# Reading a Nanobody's Interface with an Acyl Carrier Protein

The nanobody studied here covers a mostly helical surface of the acyl carrier protein from Eubacterium cellulosolvens, where hydrophobic side chains lie among polar and charged ones.

Target sequence: MLDTLQKIVAEILRLDYREVLPESTFFCDLGADSLDLYQIMIRVGEQFHIAISSEEFERVTTVSDVVDLIQKEVN

Starting nanobody sequence: EVQLVESGGGLVQPGGSLRLSCAASGRTSSIRYMGWYRQAPGKGRELVAGIVATNDLKGYADSVKGRFTISRDNAKNTLYLQMNSLRPEDTAVYYCAFKSSVGALSRPEDWDYWGQGTLVTVSS

Modelled complex:
């Protein structure tokens, strides 16, 4: 799942997927703006078939936060 | 086939408010994403706000966050943009757009249906 997530993030942010680390922050480290993160979360919801709440979306800071969301909802 | 018609644009002073409407007709049951774009003079179109049809998850450009609110009324097939605390830099033609396919949202060509646009002018 992390590999797929890294590719989604890299595609939307126009980065090399190897630059996308679990500890990377979307806004500071990866340079995302608010709509970039919104798009990432929409794509994650579609890819992994999960519904992401507004509260969960607002809490996301790092790539690993998204991994945790996916693992929690898939289970 | 979906048709979109925007309304609610006009001339307003800085600090004022406007509410834009986008009336949708046709086969709207397959729509996944709805959004508002704007195009300022001499600029490209930029996504301002989006909403997911299934769960109403909303997203905003940083330049409008806290001032604009996207919403919709399913009974009327209408998308709204409430614009508060308007600034001269918000002056643009505003477009609603609908998307039925999964995929990217970042470029205007990623969206399937467009309205004609409604002009918002913020000036003293």
């Amino acid at each position: 799942m992390l590999d797929t997530l890294q590719k989604i993030v890299a595609e939307i942010l126009r980065l090399d997927y190897r630059e996308v680390l679990p500890e990377s922050t979307f806004f500071c480290d990866l340079g995302a703006d608010s709509l970039d993160l919104y798009q990432i979360m929409i794509r994650v919801g579609e890819q992994f078939h999960i519904a992401i709440s507004s509260e969960e979306f607002e809490r996301v800071t790092t790539v690993s936060d998204v991994v945790d969301l996916i693992q929690k909802e898939v289970n | 086939e979906v048709q979109l018609v925007e309304s609610g644009g006009g001339l307003v002073q800085p600090g004022g408010s406007l509410r834009l409407s986008c009336a949708a007709s046709g086969r709207t049951s397959s729509i996944r994403y709805m959004g508002w774009y704007r195009q300022a003079p001499g600029k490209g179109r930029e996504l301002v706000a989006g909403i997911v049809a299934t769960n109403d998850l909303k997203g905003y450009a940083d330049s409008v966050k806290g001032r604009f609110t996207i919403s919709r009324d399913n009974a009327k097939n209408t998308l709204y943009l409430q614009m508060n605390s308007l600034r001269p830099e918000d002056t643009a033609v505003y477009y609603c757009a609908f998307k039925s396919s999964v995929g990217a949202l970042s470029r205007p060509e990623d969206w399937d249906y467009w309205g004609q646009g409604t002009l918002v002018t913020v000036s003293s």

All structures and outcomes below come from computed models of the interface, not from measurements. Residues are numbered sequentially along each chain, not by an antibody scheme. Every replacement is in the binder, and each variant is built on and compared with the current lead, the best design so far.

## 1. Arg32→Lys and Leu57→Gly

Problem: Is predicted binding diminished in the variant with Arg32→Lys in CDR1 and Leu57→Gly in CDR2?

Solution: Yes, greatly, and the starting design stays. Arg32 has no lasting target contact, but Leu57 rests against the target's Tyr38, Ser54 and Phe57. Removing that side chain is the likelier cause, though the replacements are not separated and the variant cannot be placed reliably on the target.

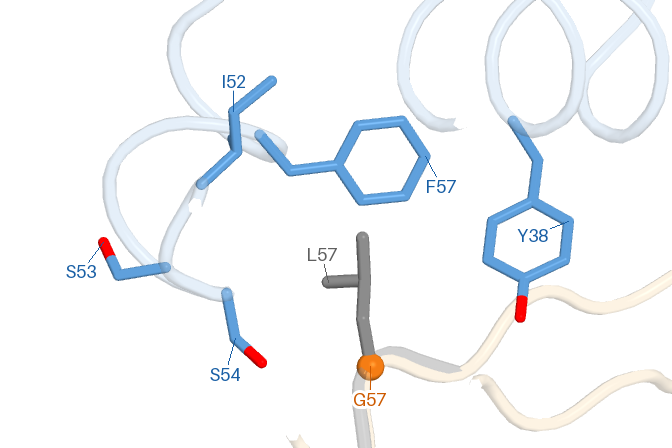
Leu57→Gly is laid onto the earlier pose, with the old residue gray, the new one orange and target Tyr38, Ile52, Ser53, Ser54 and Phe57 blue. Only one of the repeated predictions is pictured each time, with dashes for its possible hydrogen bonds; only those that persist from model to model count as bonds in the text.

## 2. Leu57→Ile and Gly103→Glu

Problem: Do Leu57→Ile and the CDR3 replacement Gly103→Glu do anything to binding at all?

Solution: Yes, they sharply weaken predicted binding, leaving no dependable model of the complex, and both are dropped. Isoleucine branches closer to the backbone than leucine and may fit poorly against target Tyr38 and Phe57. Alternatively, Gly103, which only grazes target Arg43, may not tolerate a side chain.

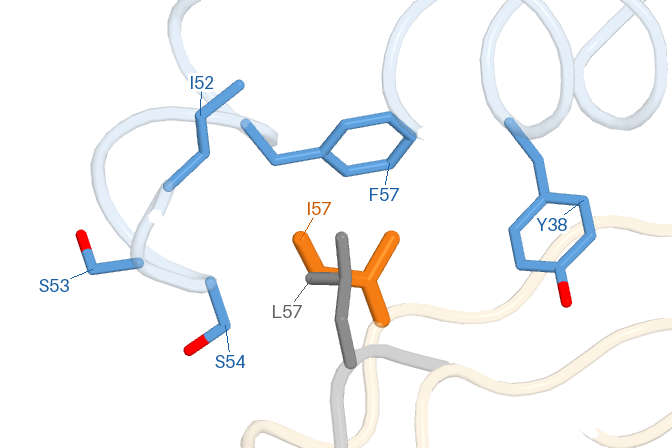
Leu57→Ile is shown with target Tyr38, Ile52, Ser53, Ser54 and Phe57.

## 3. Ser106→Arg

Problem: Would Ser106→Arg in CDR3 hurt the binder's grip on the target?

Solution: No, it is predicted to improve it, and this variant becomes the current lead. Serine offers only a backbone hydrogen bond to target Gln39. Arginine keeps that bond, lies against target Leu35 and forms salt bridges with Asp33 and Asp36. Its long, positively charged side chain appears well matched to this acidic patch.

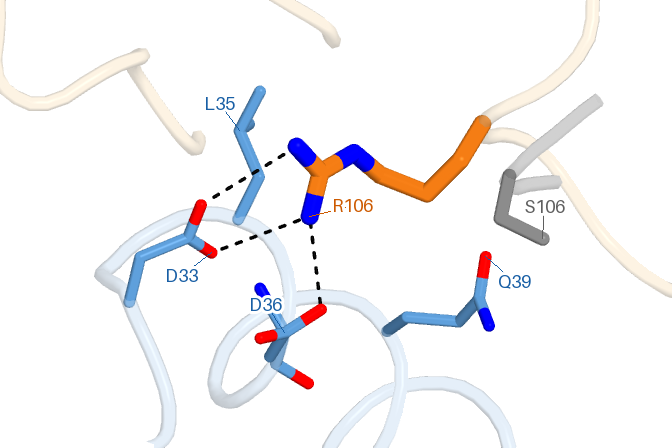
Ser106→Arg is shown with target Asp33, Leu35, Asp36 and Gln39.

## 4. Val102→Ile

Problem: Is binding diminished by Val102→Ile in CDR3?

Solution: No, predicted binding is about the same, so the current lead stands. Both side chains lean on target Glu46, and isoleucine's extra carbon finds no new partner.

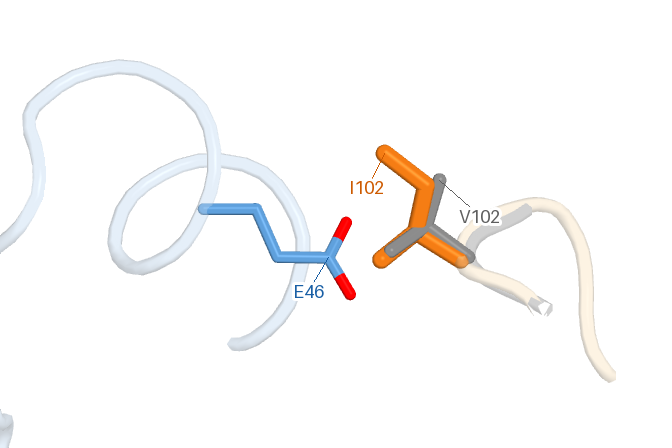
Val102→Ile is shown with target Glu46.

## 5. Tyr33→Trp

Problem: Does Tyr33→Trp in CDR1 affect binding at all?

Solution: Yes, it weakens predicted binding, and tyrosine stays. Tyr33 sits against target Ile42 and hydrogen-bonds to Glu46. Tryptophan touches both but loses the hydrogen bond, while binder Val102 loses its packing against Glu46. The smaller ring with its hydroxyl seems to suit this site better.

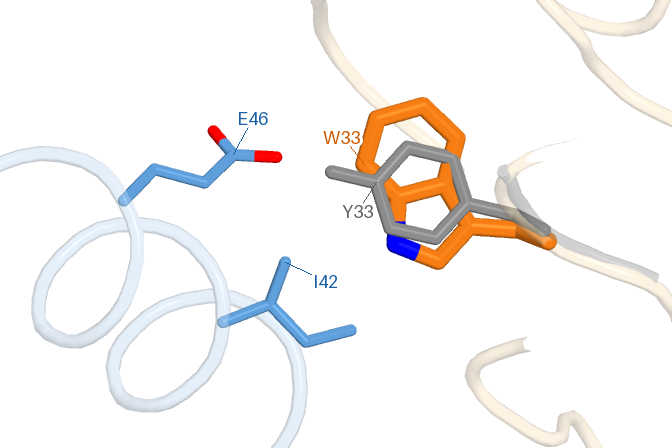
Tyr33→Trp is shown with target Ile42 and Glu46.

## 6. Gly59→Tyr and Arg106→Trp

Problem: Would Gly59→Tyr in CDR2, together with Arg106→Trp, hurt the binder's grip?

Solution: Yes, predicted binding is far weaker, and neither is kept. Tryptophan cannot reproduce arginine's salt bridges to target Asp33 and Asp36, and tyrosine may crowd the spot where Gly59 brushes target Leu35 and Tyr38. No trustworthy bound structure emerges, so both explanations are tentative.

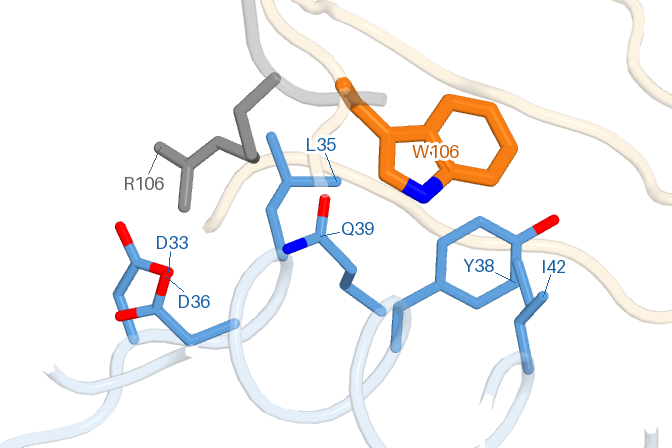
Arg106→Trp is laid onto the earlier pose beside target Asp33, Leu35, Asp36, Tyr38, Gln39 and Ile42.

## 7. Gly50→Asp and Val52→Leu

Problem: Is binding diminished in the CDR2 variant with Gly50→Asp and Val52→Leu?

Solution: Yes, the predicted loss is large, and the current lead stands. Gly50 hydrogen-bonds through its backbone to target Tyr38, and Val52 meets target Ile42. Aspartate may force a charge into a tight space, or leucine may be too bulky. The variant's placement is too uncertain to tell.

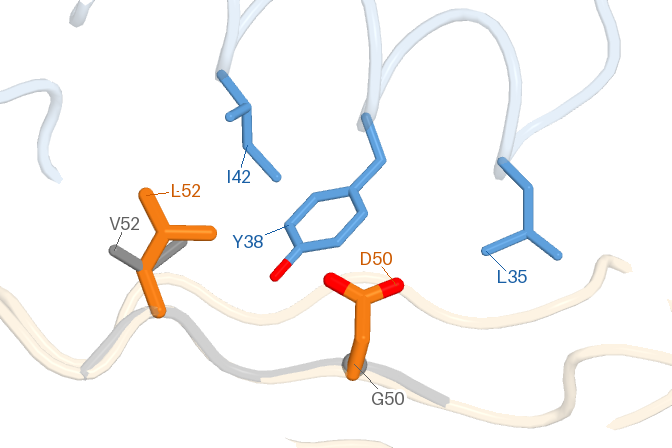
Gly50→Asp and Val52→Leu are laid onto the earlier pose beside target Leu35, Tyr38 and Ile42.

## 8. Ala104→Leu and Leu105→Glu

Problem: Do Ala104→Leu and Leu105→Glu in CDR3 do anything to binding?

Solution: Yes, they strengthen predicted binding, and both enter the current lead. Ala104 scarcely reaches target Gln39, whereas leucine nestles against Tyr38, Gln39 and Ile42 and bonds to Gln39 through its backbone. Binder position 105 trades its own backbone bond to Gln39 for a salt bridge with target Arg43. Elsewhere, binder Leu57 gains packing against target Ser54, and binder Val102 eases away from Glu46. Either replacement, or both, could supply the gain.

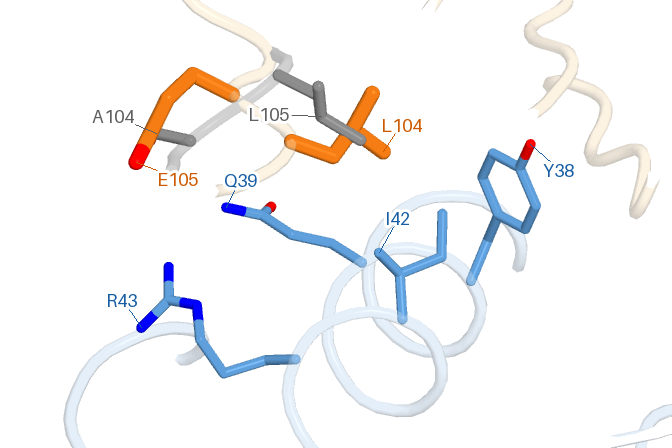
Ala104→Leu and Leu105→Glu are shown with target Tyr38, Gln39, Ile42 and Arg43.

## 9. Leu104→Gln

Problem: Would Leu104→Gln loosen the binder's grip?

Solution: No, binding is expected to hold roughly steady, and leucine stays. Glutamine gives up leucine's packing and only skims target Gln39, while binder Leu57 and Asp62 also lose contacts. However, binder Val52 now meets target Tyr38, and binder Asn55 and Asp56 hydrogen-bond to target Ile52 and Ser54, respectively. These CDR2 gains may offset the losses.

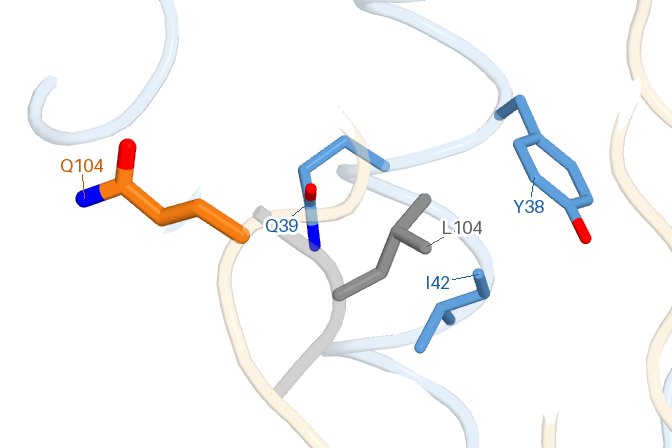
Leu104→Gln is shown with target Tyr38, Gln39 and Ile42.

## 10. Lys58→Ser and Val102→Met

Problem: Is binding diminished by Lys58→Ser in CDR2 combined with Val102→Met?

Solution: No, predicted binding is essentially unchanged, and neither is adopted. Lysine and serine alike make only glancing contact with target Tyr38 and Phe57. Methionine settles against target Glu46 and binder Leu57 reaches target Ile42, without evident benefit.

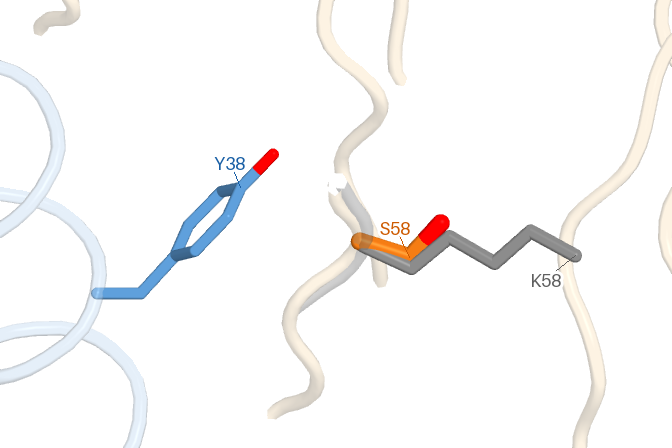
Lys58→Ser is shown with target Tyr38.

## 11. Gly50→Glu

Problem: Does Gly50→Glu do anything to binding at all?

Solution: Yes, it severely weakens predicted binding, so glycine stays. Glutamate presses against target Leu35, Tyr38 and Gln39 and hydrogen-bonds to Gln39. Yet the backbone bonds from binder positions 50 and 51 to Tyr38 disappear, as do binder Tyr33's packing against Ile42 and binder Asp62's bond to the Ser34 backbone. Glycine probably permits a close approach that a side chain obstructs.

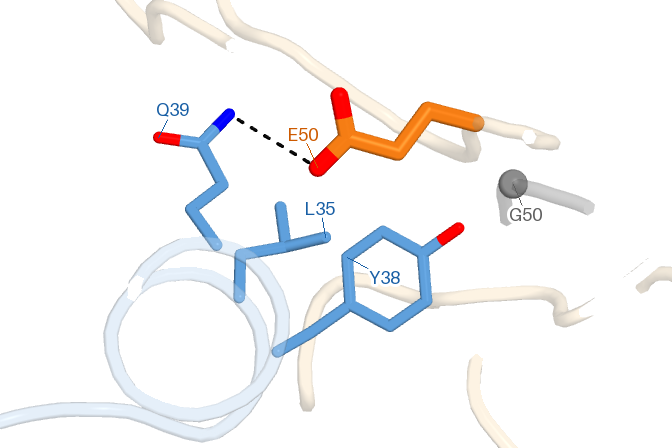
Gly50→Glu is shown with target Leu35, Tyr38 and Gln39.

## 12. Gly103→Phe and Arg106→Ser

Problem: Would Gly103→Phe with Arg106→Ser hurt the binder's grip?

Solution: Yes, predicted binding falls steeply, with no convincing bound arrangement, and both are discarded. Serine forfeits the salt bridges to target Asp33 and Asp36. Because the starting design forms a modelled complex with Ser106, suspicion also falls on the bulky ring replacing Gly103, which lies just within reach of target Glu46.

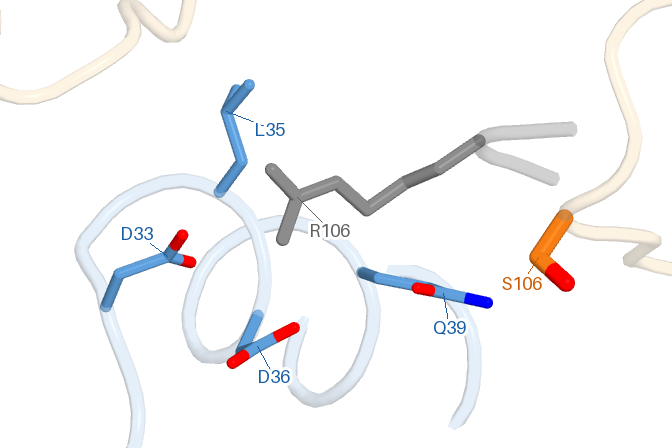
Arg106→Ser is laid onto the earlier pose beside target Asp33, Leu35, Asp36 and Gln39.

## 13. Gly50→Ile and Gly59→Met

Problem: Is binding diminished in the variant with Gly50→Ile and Gly59→Met?

Solution: Yes, predicted binding is much weaker, the binder's position is unresolved, and both glycines stay. Gly50 bonds to target Tyr38, and Gly59 lightly touches Leu35 and Tyr38. Hydrophobic side chains match these neighbors chemically but probably lack room, consistent with the other replacements at both positions.

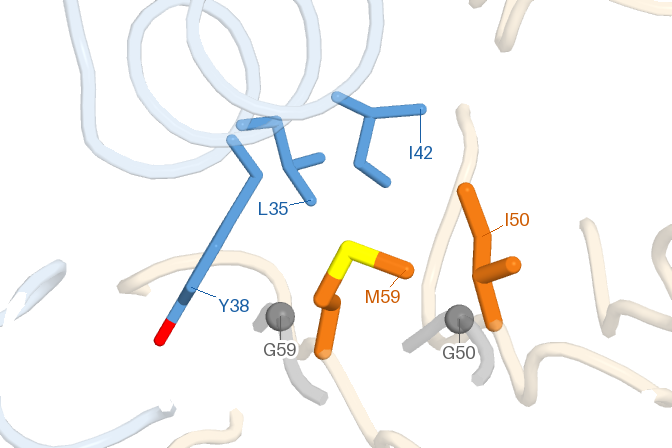
Gly50→Ile and Gly59→Met are shown with target Leu35, Tyr38 and Ile42.

## 14. Val102→Asn and Glu105→Trp

Problem: Do Val102→Asn and Glu105→Trp change binding at all?

Solution: Yes, they weaken predicted binding and are not kept. Asparagine lies against target Glu46, and tryptophan reaches target Ile12 but cannot form the salt bridge with Arg43. Binder Leu104 loses its backbone bond to target Gln39, while binder Arg106 gains such a bond. The lost charge pair plausibly contributes, though it is not tested alone.

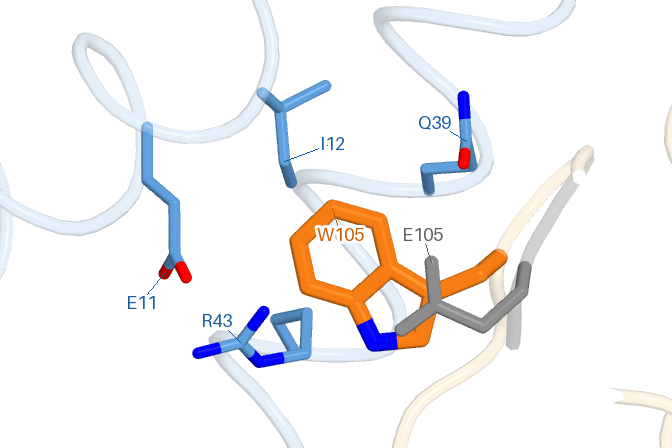
Glu105→Trp is shown with target Glu11, Ile12, Gln39 and Arg43.

## 15. Glu105→Pro and Arg106→Pro

Problem: Would Glu105→Pro with Arg106→Pro hurt the binder's grip?

Solution: Yes, the predicted damage is large, and the current lead stands. The salt bridges to target Arg43, Asp33 and Asp36 vanish. Pro105 meets target Ile42, but Pro106 finds no stable partner. Binder Leu104 shifts from target Tyr38 and Gln39 to Arg43, suggesting that the rigid prolines reshape CDR3. A new salt bridge from binder Arg32 to target Glu46 does not compensate.

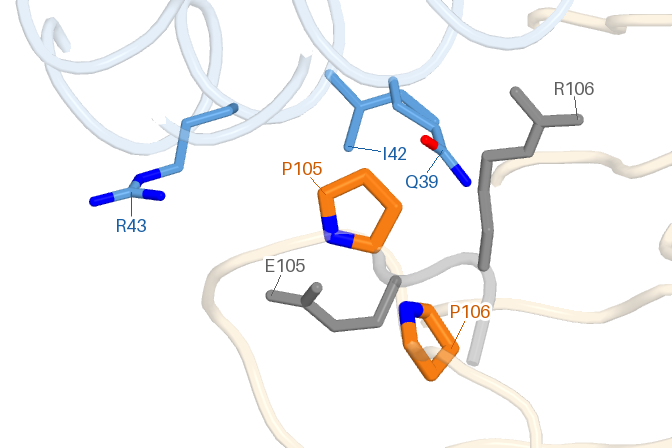
Glu105→Pro and Arg106→Pro are shown with target Gln39, Ile42 and Arg43, with the old binder laid onto the new pose.

## 16. Gly103→Leu

Problem: Is binding diminished in the Gly103→Leu variant?

Solution: Yes, predicted binding drops sharply, and glycine stays. The contacts do not explain this, since glycine merely grazes target Glu46 and leucine merely grazes Arg43. The loop may need a backbone shape that favors glycine, which would also fit the variants carrying glutamate or phenylalanine here.

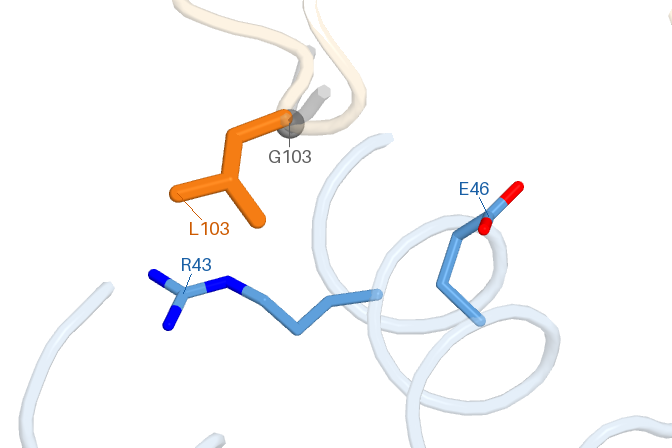
Gly103→Leu is shown with target Arg43 and Glu46.

## 17. Val52→Gln and Asp110→Glu

Problem: Do Val52→Gln in CDR2 and Asp110→Glu in CDR3 do anything to binding?

Solution: Yes, they strengthen predicted binding, and both join the current lead. Glutamine retains valine's contact with target Ile42 and adds a backbone hydrogen bond to Tyr38. Binder Tyr33, Asn55 and Leu57 gain packing against target Glu46, Ala51 and Ile42, respectively. Neither residue at position 110 engages the target consistently, so Gln52 is the likelier contributor, though that is unproven.

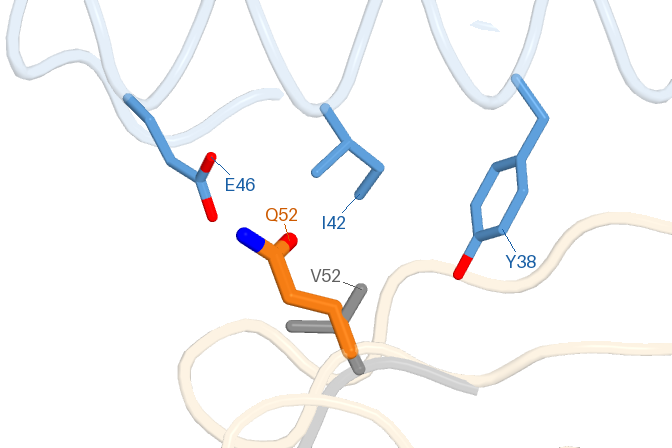
Val52→Gln is shown with target Tyr38, Ile42 and Glu46.

## What the target favors

Variant 17 is the best design overall, with far better predicted binding than the start and a confidently modelled interface. It carries Val52→Gln, Ala104→Leu, Leu105→Glu, Ser106→Arg and Asp110→Glu.

Final sequence: EVQLVESGGGLVQPGGSLRLSCAASGRTSSIRYMGWYRQAPGKGRELVAGIQATNDLKGYADSVKGRFTISRDNAKNTLYLQMNSLRPEDTAVYYCAFKSSVGLERRPEEWDYWGQGTLVTVSS

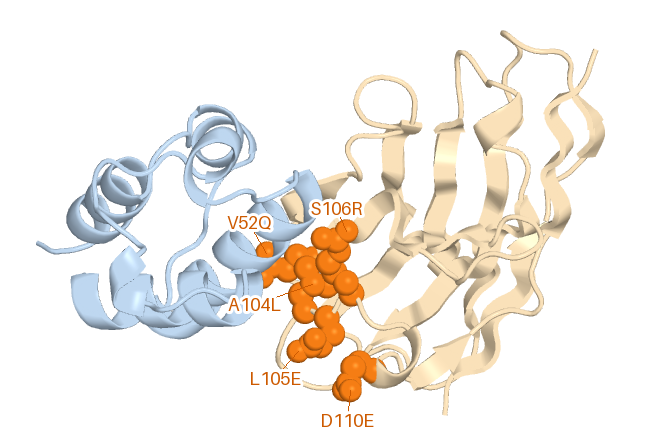
The final complex shows the target in pale blue and the binder in pale orange, with side chains that differ from the start as orange spheres.

The predictions favor a CDR2 that lies close to target Tyr38, bonding to it through the backbone at positions 50, 51, 52 and 57. Binder Leu57 covers the hydrophobic patch around target Tyr38, Ile42 and Phe57, while binder Tyr33 offers a ring to Ile42 and a hydrogen bond to Glu46. In the binder's unaltered framework, Leu47 and Ala61 meet target Leu35, and Asp62 and Lys65 bond to target Ser34.

In CDR3, the clearest preference is for arginine at 106, facing target Asp33 and Asp36. Leu104 and Glu105 are favored as a pair, although glutamine does about as well at 104 and the salt bridge to target Arg43 is not a steady feature of the final model. Position 102 accepts valine, isoleucine or methionine.

The predictions argue against tryptophan at binder position 33, paired prolines at 105 and 106, and replacing Gly50 or Gly103. Changes to Leu57 and Gly59 also look risky, though they appear only alongside other replacements. Extra contacts seem to help only when they preserve the backbone's close fit to the target.